Q: What is the target?

A: It is a HicB family antitoxin from a type II toxin-antitoxin system of Chitinophaga, possibly a single domain. The site spans strands and neighbouring helices, mixing hydrophobic and charged side chains.

Q: The target sequence is: MENSVVKKKPKARKPKRSKAYLFSPKVINGKDRQYVFNFPLLSVMTKENGQYMIENDMLAIIGVGRTRAEVAQDFADVFDDIYQWYNELPEDQLTPKMLRTKTILNNTIKSVIVAP

The binder is a nanobody that starts as: QVQLQESGGGLVQPGGSLRLSCAASGFTISSYSMYWVRQAPEKGLEWVSTIKSKSGDTYYKDSVKGRFTVSRDNAKNTLYLQMNSLKPEDAAQYYCARTGFILIGPHYRGQGTQVTVSS

Here is the predicted structure of the unmutated complex.
């Protein structure tokens, strides 16, 4: 005789704990260049409801994707865009906070390898 | 150069709807993934939604999925966030951003647009 409190299982996947994982590439590939870092670029990856997200708070970068490979590439594309954007603006158009971010960004990078 | 201007916020009752707009200038909006983020008082920035540049695929924070819809009108170079079934926890300043950065300071995100949900 079962007491039936019902076997109510979650039918839909509830948001389970969002596990946070370290995402720390030493190298990322943008559109036409590769970035090699002085130290792994420490970032946080989470997965929730079939989506991945990578965040780097220091650089204010977020990538999103459906797979680990997609989110890693999205993060790389985001980094690539920020690097090019900061390097295209004349420095007199940057606020002091933006100049600090540009300095941090450039100090993180060991080398930029541009594809032919 | 790159500028983003948010609008469409306001005061609504729980269960109400709003459509936010983000007018972009200095770049072609369809060439970049675009993001909606929000910030409630004394909280950090929170990602809300993304629309990818090429595929147009959309992504949502779980708590807004099914209620919010991100879209863009390439002819108007404008990003939208349709927000339905609004809840008090959705109240925040909303900002748009393009691929490459969650805005780092007020100079490169727009001023944002306030969404207030109260009975």
């Amino acid at each position: 005789m079962e007491n039936s409190v019902v076997k109510k299982k979650p039918k839909a996947r509830k948001p389970k704990r969002s596990k946070a994982y370290l995402f720390s590439p030493k190298v990322i590939n943008g559109k036409d260049r590769q970035y090699v870092f002085n130290f792994p670029l420490l970032s946080v990856m989470t997965k929730e409801n079939g989506q991945y997200m990578i965040e780097n708070d220091m650089l204010a970068i977020i990538g999103v994707g459906r797979t680990r490979a997609e989110v890693a590439q999205d993060f790389a594309d985001v980094f690539d865009d920020i690097y090019q954007w900061y390097n295209e603006l004349p420095e007199d158009q940057l606020t002091p906070k933006m100049l600090r971010t540009k300095t941090i960004l450039n100090n993180t990078i060991k080398s930029v390898i541009v594809a032919p | 150069q790159v500028q983003l201007q948010e609008s469409g916020g306001g005061l609504v009752q729980p269960g109400g709807s709003l459509r936010l707009s983000c007018a972009a200038s200095g770049f072609t909006i369809s060439s970049y993934s675009m993001y909606w983020v929000r910030q409630a008082p004394e909280k950090g920035l929170e990602w809300v939604s993304t629309i990818k540049s090429k595929s147009g695929d959309t992504y949502y924070k779980d708590s807004v999925k099914g209620r919010f819809t991100v879209s863009r009108d390439n002819a108007k170079n404008t990003l939208y966030l349709q927000m339905n079934s609004l809840k008090p926890e959705d109240a925040a300043q909303y900002y748009c951003a393009r691929t490459g950065f969650i805005l780092i300071g007020p100079h490169y995100r727009g001023q944002g647009t306030q969404v207030t949900v109260s009975s």

How are its mutations judged?

A: Every structure and outcome here is computed, and none reflects a measured affinity. Each step is compared with the baseline, the best design so far. Numbering is sequential along each chain.

Q: What does Tyr59 to Pro do in CDR2?

A: It is predicted to be harmful. Tyr59 lies against target Gln51, Val64, Gly65 and Arg66, while the variant has no reliable pose. Proline probably sacrifices that packing and may distort the backbone.

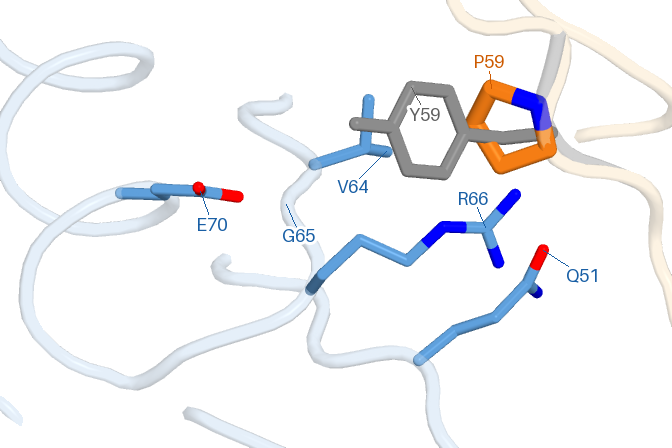
Tyr59 to Pro, overlaid on the earlier pose, with the old side chain gray, the new orange, and target residues including Gln51 and Val64 blue. The close-ups each come from a single predicted structure, whose polar contacts are dashed; the description keeps to bonds found in a majority of the models.

Q: And Thr50 to Met, also in CDR2?

A: This variant is predicted to bind more weakly. Thr50 touches target Val64; with methionine, the binder cannot be placed confidently.

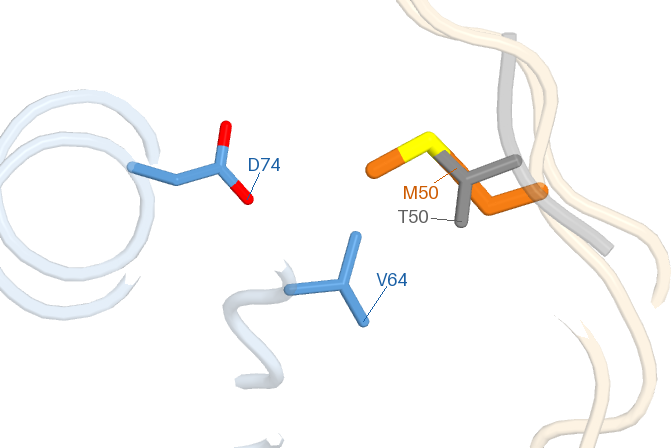
Thr50 to Met, with target Val64 and Asp74.

Q: What about Thr50 to Phe?

A: It is predicted to be harmless, though no gain, so threonine stays. The pose is again uncertain, but bulk alone seems not to explain methionine's result.

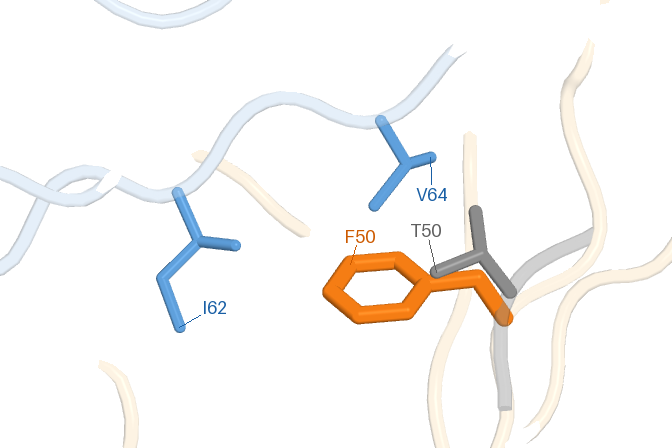
Thr50 to Phe, with target Ile62 and Val64.

Q: How does Tyr108 to Thr fare in CDR3?

A: Predicted binding is about the same, and tyrosine stays. Threonine keeps the contact with target Trp85 and loses Met98, suggesting the latter adds little here.

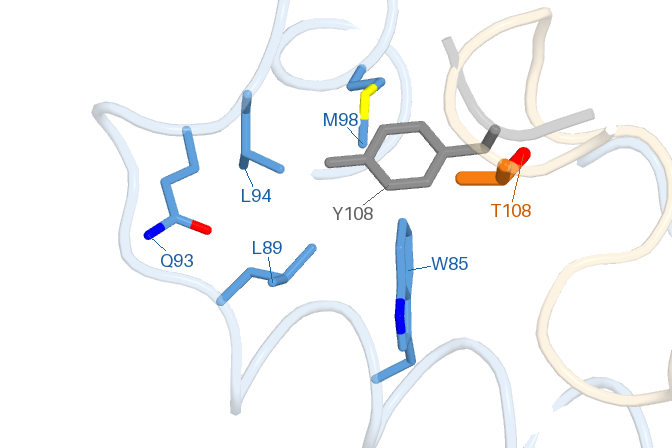
Tyr108 to Thr, with target Trp85 and Met98.

Q: What if Tyr35 to Leu in CDR1 comes with Tyr59 to Ala and Tyr108 to Phe?

A: The combination is expected to be a weaker binder. Tyr35 only grazes target Ile62, Asp74 and Val78, whereas the other tyrosines pack against the target. Losing the Tyr59 ring may matter, but no pose is dependable and no mutation is isolated.

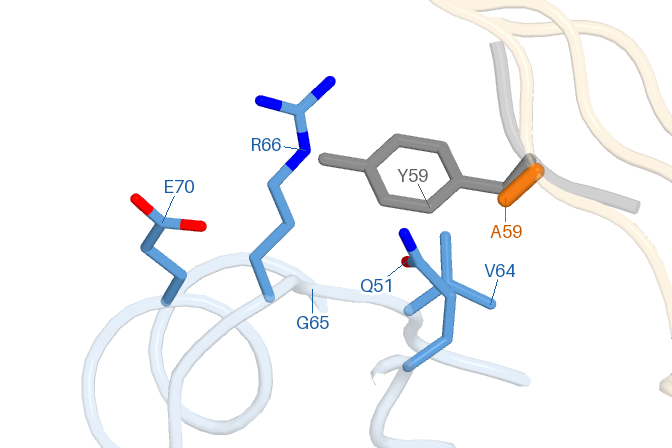
Tyr59 to Ala, with target Gln51, Val64 and Arg66.

Q: And Ile102 to Trp in CDR3?

A: It is predicted to be helpful and enters the baseline. Isoleucine has no consistent contact, while the broad indole reaches target Ile62, plausibly burying hydrophobic surface. The pose shifts, and binder Asp62 stops packing against target Glu48.

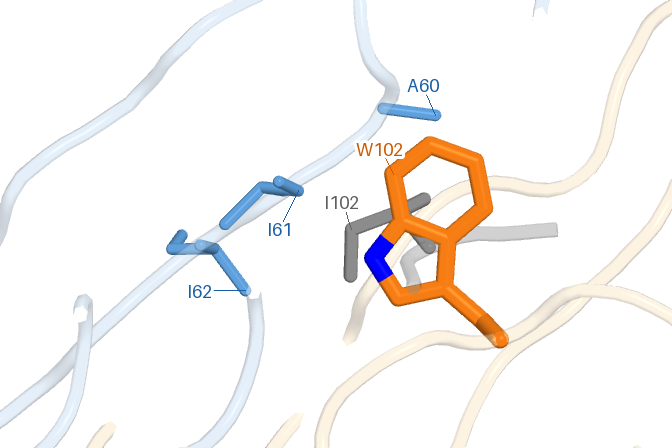
Ile102 to Trp, with target Ala60, Ile61 and Ile62.

Q: What follows from Trp102 to Ser?

A: The design is predicted to bind worse. No convincing pose emerges, and small, polar serine presumably cannot replace the ring against target Ile62.

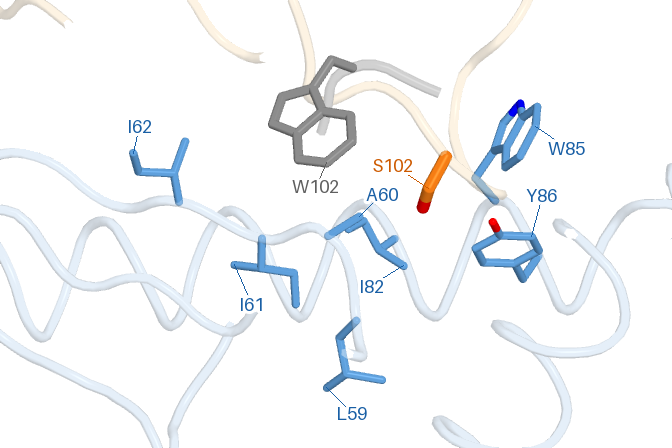
Trp102 to Ser, overlaid on the earlier pose, with target Ala60, Ile62 and Trp85.

Q: What about neighbouring Phe101 to His?

A: It is predicted to bind far more tightly and becomes the baseline. Histidine keeps phenylalanine's packing against target Ile82 and Trp85, adds Tyr86, and hydrogen-bonds to Tyr86 and the backbone of Leu59 and Ala60. A ring with polar nitrogens apparently suits this partly polar spot. Binder Tyr35 and Tyr59 also gain contacts.

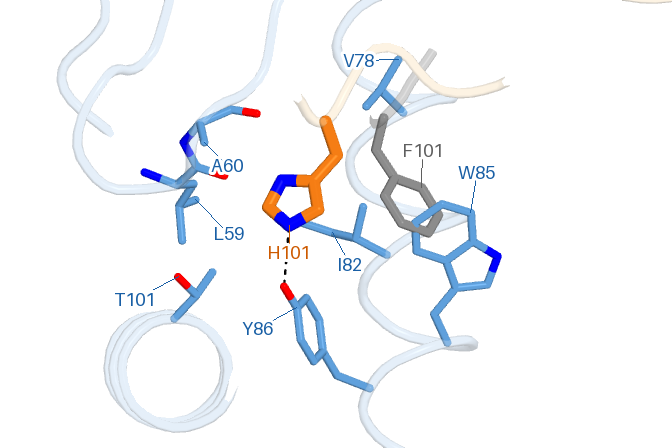
Phe101 to His, with target Leu59, Ala60, Ile82, Trp85 and Tyr86.

Q: And Ile104 to Val in the same loop?

A: This step is predicted to be neutral, so isoleucine stays. Neither side chain touches the target consistently.

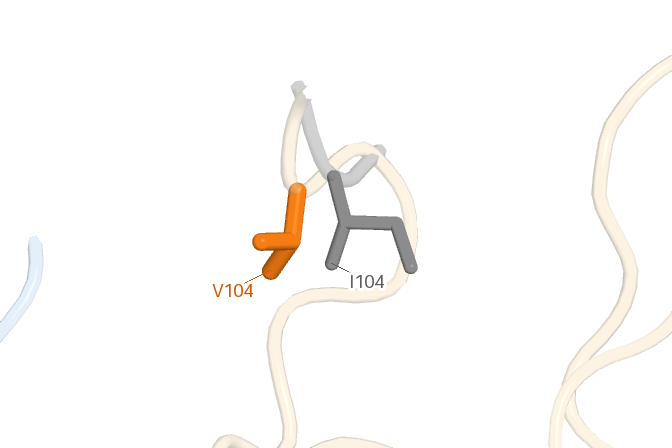
Ile104 to Val, with no target residue near enough to draw.

Q: How does Gly105 to Leu fare?

A: It is predicted to be very harmful. Glycine brushes target Met98, while leucine finds no stable partner. The pose shifts, separating binder Tyr35 from target Ile62 and binder Tyr59 from target Met53. This version of CDR3 may accommodate a side chain there poorly.

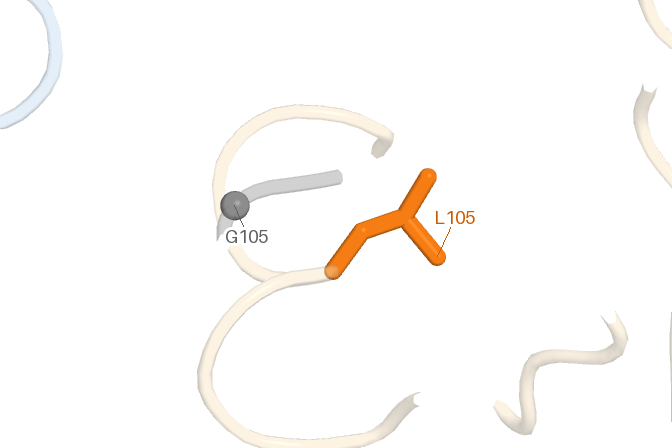
Gly105 to Leu, with the old binder overlaid on the new pose and no target residue near enough to draw.

Q: What does Trp102 to Val do?

A: The result is expected to be a much weaker binder. Trp102 now covers target Asp57, Ala60, Ile61 and Ile62. Valine retains only the packing and backbone hydrogen bond with Ala60, and is probably too small to span that surface.

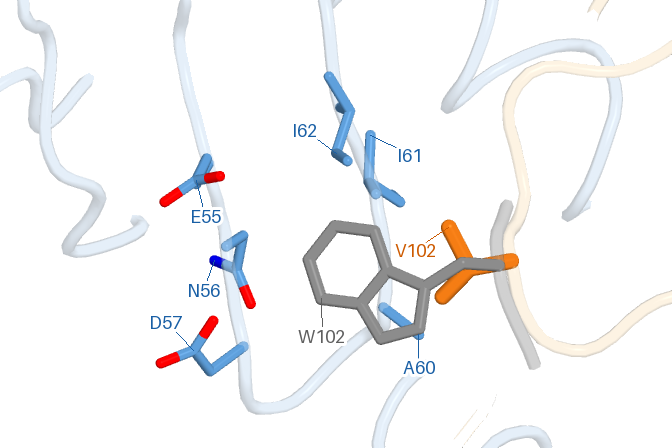
Trp102 to Val, with target Asp57, Ala60, Ile61 and Ile62.

Q: And His101 to Ile?

A: It is predicted to bind far worse. Isoleucine's side chain cannot hydrogen-bond, and in a shifted pose it meets target Ile62 instead of Ile82, Trp85 and Tyr86. Hydrophobicity alone seems insufficient here.

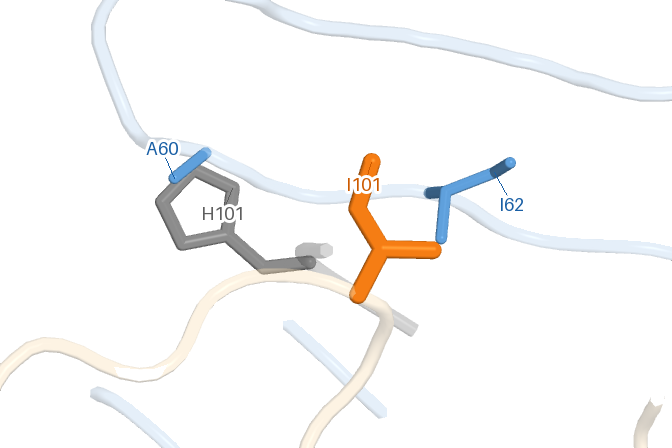
His101 to Ile, with target Ala60 and Ile62 and the old binder overlaid on the new pose.

Q: What about Trp102 to Leu?

A: Weaker binding is predicted. The backbone hydrogen bond to target Ala60 survives, but tryptophan's packing disappears, suggesting that the wide, flat ring matters.

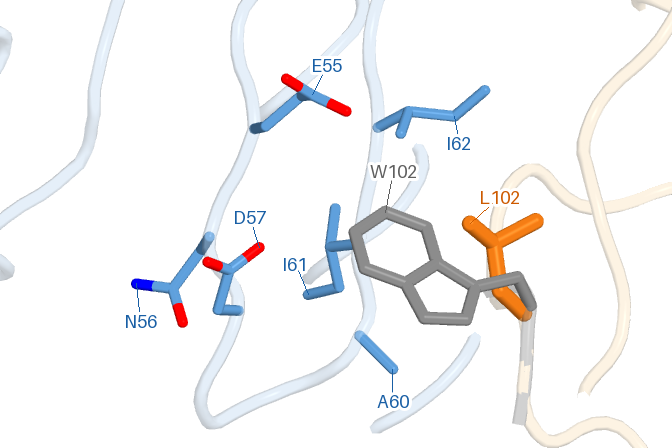
Trp102 to Leu, with target Asp57, Ala60 and Ile62.

Q: And Tyr59 to Ile?

A: That is predicted to be strongly harmful. Isoleucine still touches target Gln51, Val64 and Gly65, but loses Met53 and the hydrogen bond to the Gly65 backbone. Binder Lys65 also loses its salt bridge to target Glu48. Tyrosine's reach and hydrogen bonding probably both count.

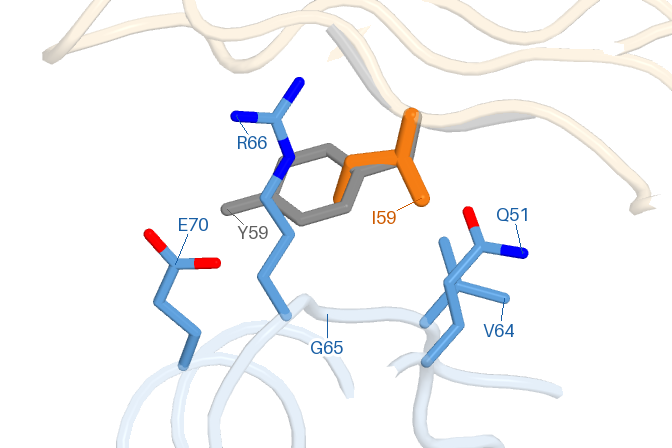
Tyr59 to Ile, with target Gln51, Val64 and Gly65 and the old binder overlaid on the new pose.

Q: What does Ser33 to Asn do in CDR1?

A: It is predicted to bind better and is carried forward. Serine has no lasting contact, whereas the longer asparagine hydrogen-bonds to target Asp74. Its amide is a natural donor for a carboxylate, which likely explains the gain.

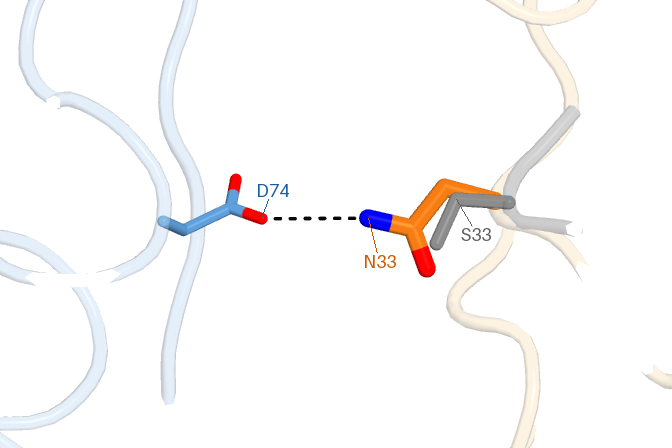
Ser33 to Asn, with target Asp74.

Q: How about Asp57 to Leu in CDR2, with Leu103 to Asp and Tyr108 to Phe in CDR3?

A: Together they are predicted to be harmless, and the baseline stands. Binder position 57 still touches target Arg66 but loses their salt bridge. Asp103 gains one with target Lys97 while losing Ala60. Phe108 trades packing and a hydrogen bond with target Trp85 for contact with Leu89. Gains and losses may cancel.

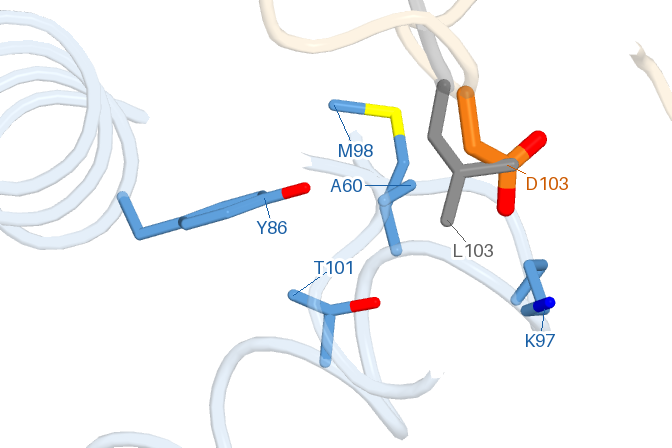
Leu103 to Asp, with target Ala60, Lys97 and Met98.

Q: What does Gly105 to Leu do on this baseline?

A: It is predicted to bind more weakly. Leucine now rests against target Trp85 and Met98, where glycine only skims Met98, so the contacts do not explain the loss.

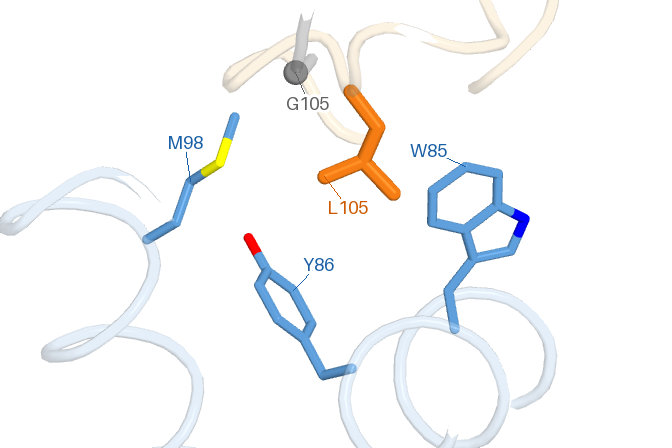
Gly105 to Leu, with target Trp85, Tyr86 and Met98.

Q: And Thr99 to Ser, Gly105 to Leu and His107 to Pro together in CDR3?

A: This design is expected to be a stronger binder, and all three mutations are kept. Leu105 again meets target Trp85 and Met98, and binder Thr50 regains target Val64. Positions 99 and 107 have no regular contact before or after. Since leucine alone is unfavorable, one or both companions may adjust the loop to suit it.

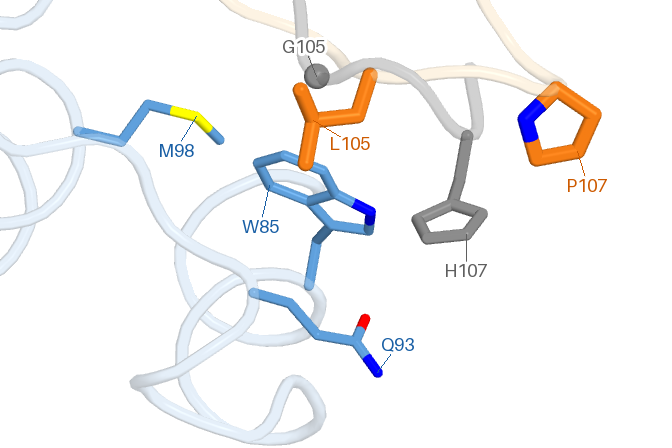
Gly105 to Leu and His107 to Pro, with target Trp85, Gln93 and Met98.

Q: What about Ile104 to Thr?

A: Little change in binding is predicted, and isoleucine stays. It now leans on target Trp85, which threonine scarcely reaches, so that contact seems dispensable.

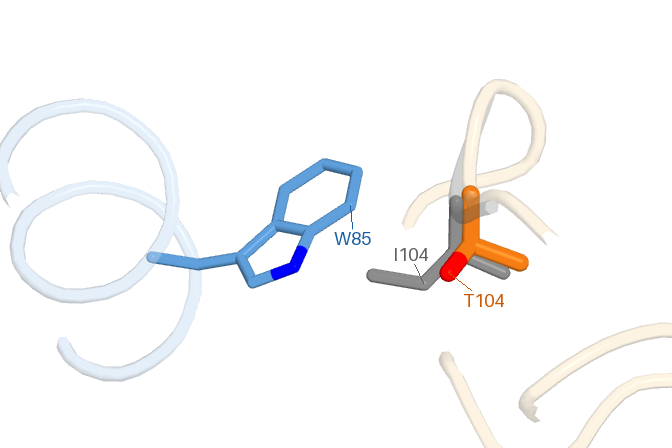
Ile104 to Thr, with target Trp85.

Q: Which design is best overall?

A: It combines Ser33 to Asn, Thr99 to Ser, Phe101 to His, Ile102 to Trp, Gly105 to Leu and His107 to Pro. It is predicted to bind far better than the start, with a confidently modelled interface.

Its sequence is: QVQLQESGGGLVQPGGSLRLSCAASGFTISSYNMYWVRQAPEKGLEWVSTIKSKSGDTYYKDSVKGRFTVSRDNAKNTLYLQMNSLKPEDAAQYYCARSGHWLILPPYRGQGTQVTVSS

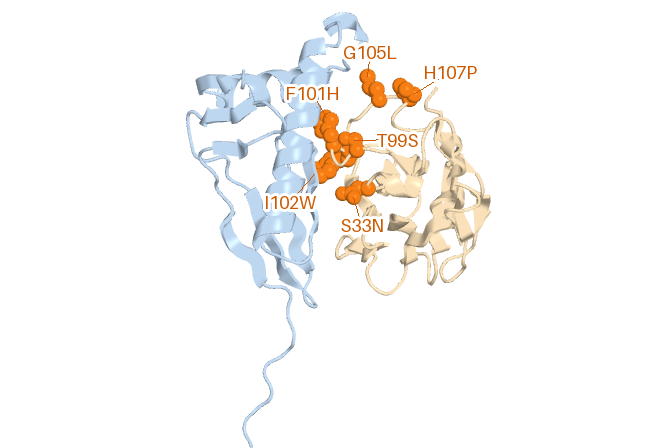
The final complex, with the target pale blue, the binder pale orange and side chains that differ from the start as orange spheres.

Q: What does this target want from a binder?

A: The predictions favor a CDR3 whose backbone, at Gly100 and Trp102, pairs with target Ile62 and Ala60. At binder position 101 they favor histidine, a ring that both packs and hydrogen-bonds, and at 102 the broad surface of tryptophan.

Outside that loop, they favor binder Tyr59 across target Gln51, Met53, Val64 and Gly65, and a donor such as Asn33 facing target Asp74. Binder Trp47 adds hydrophobic packing and Lys52 forms salt bridges with target Glu70 and Asp74, though no step tests either.

They disfavor small or aliphatic residues at binder position 102, isoleucine at 101, proline or isoleucine at 59, and methionine at 50. Positions 104 and 108 look more tolerant, while leucine at 105 is favored only in the design that also carries Ser99 and Pro107.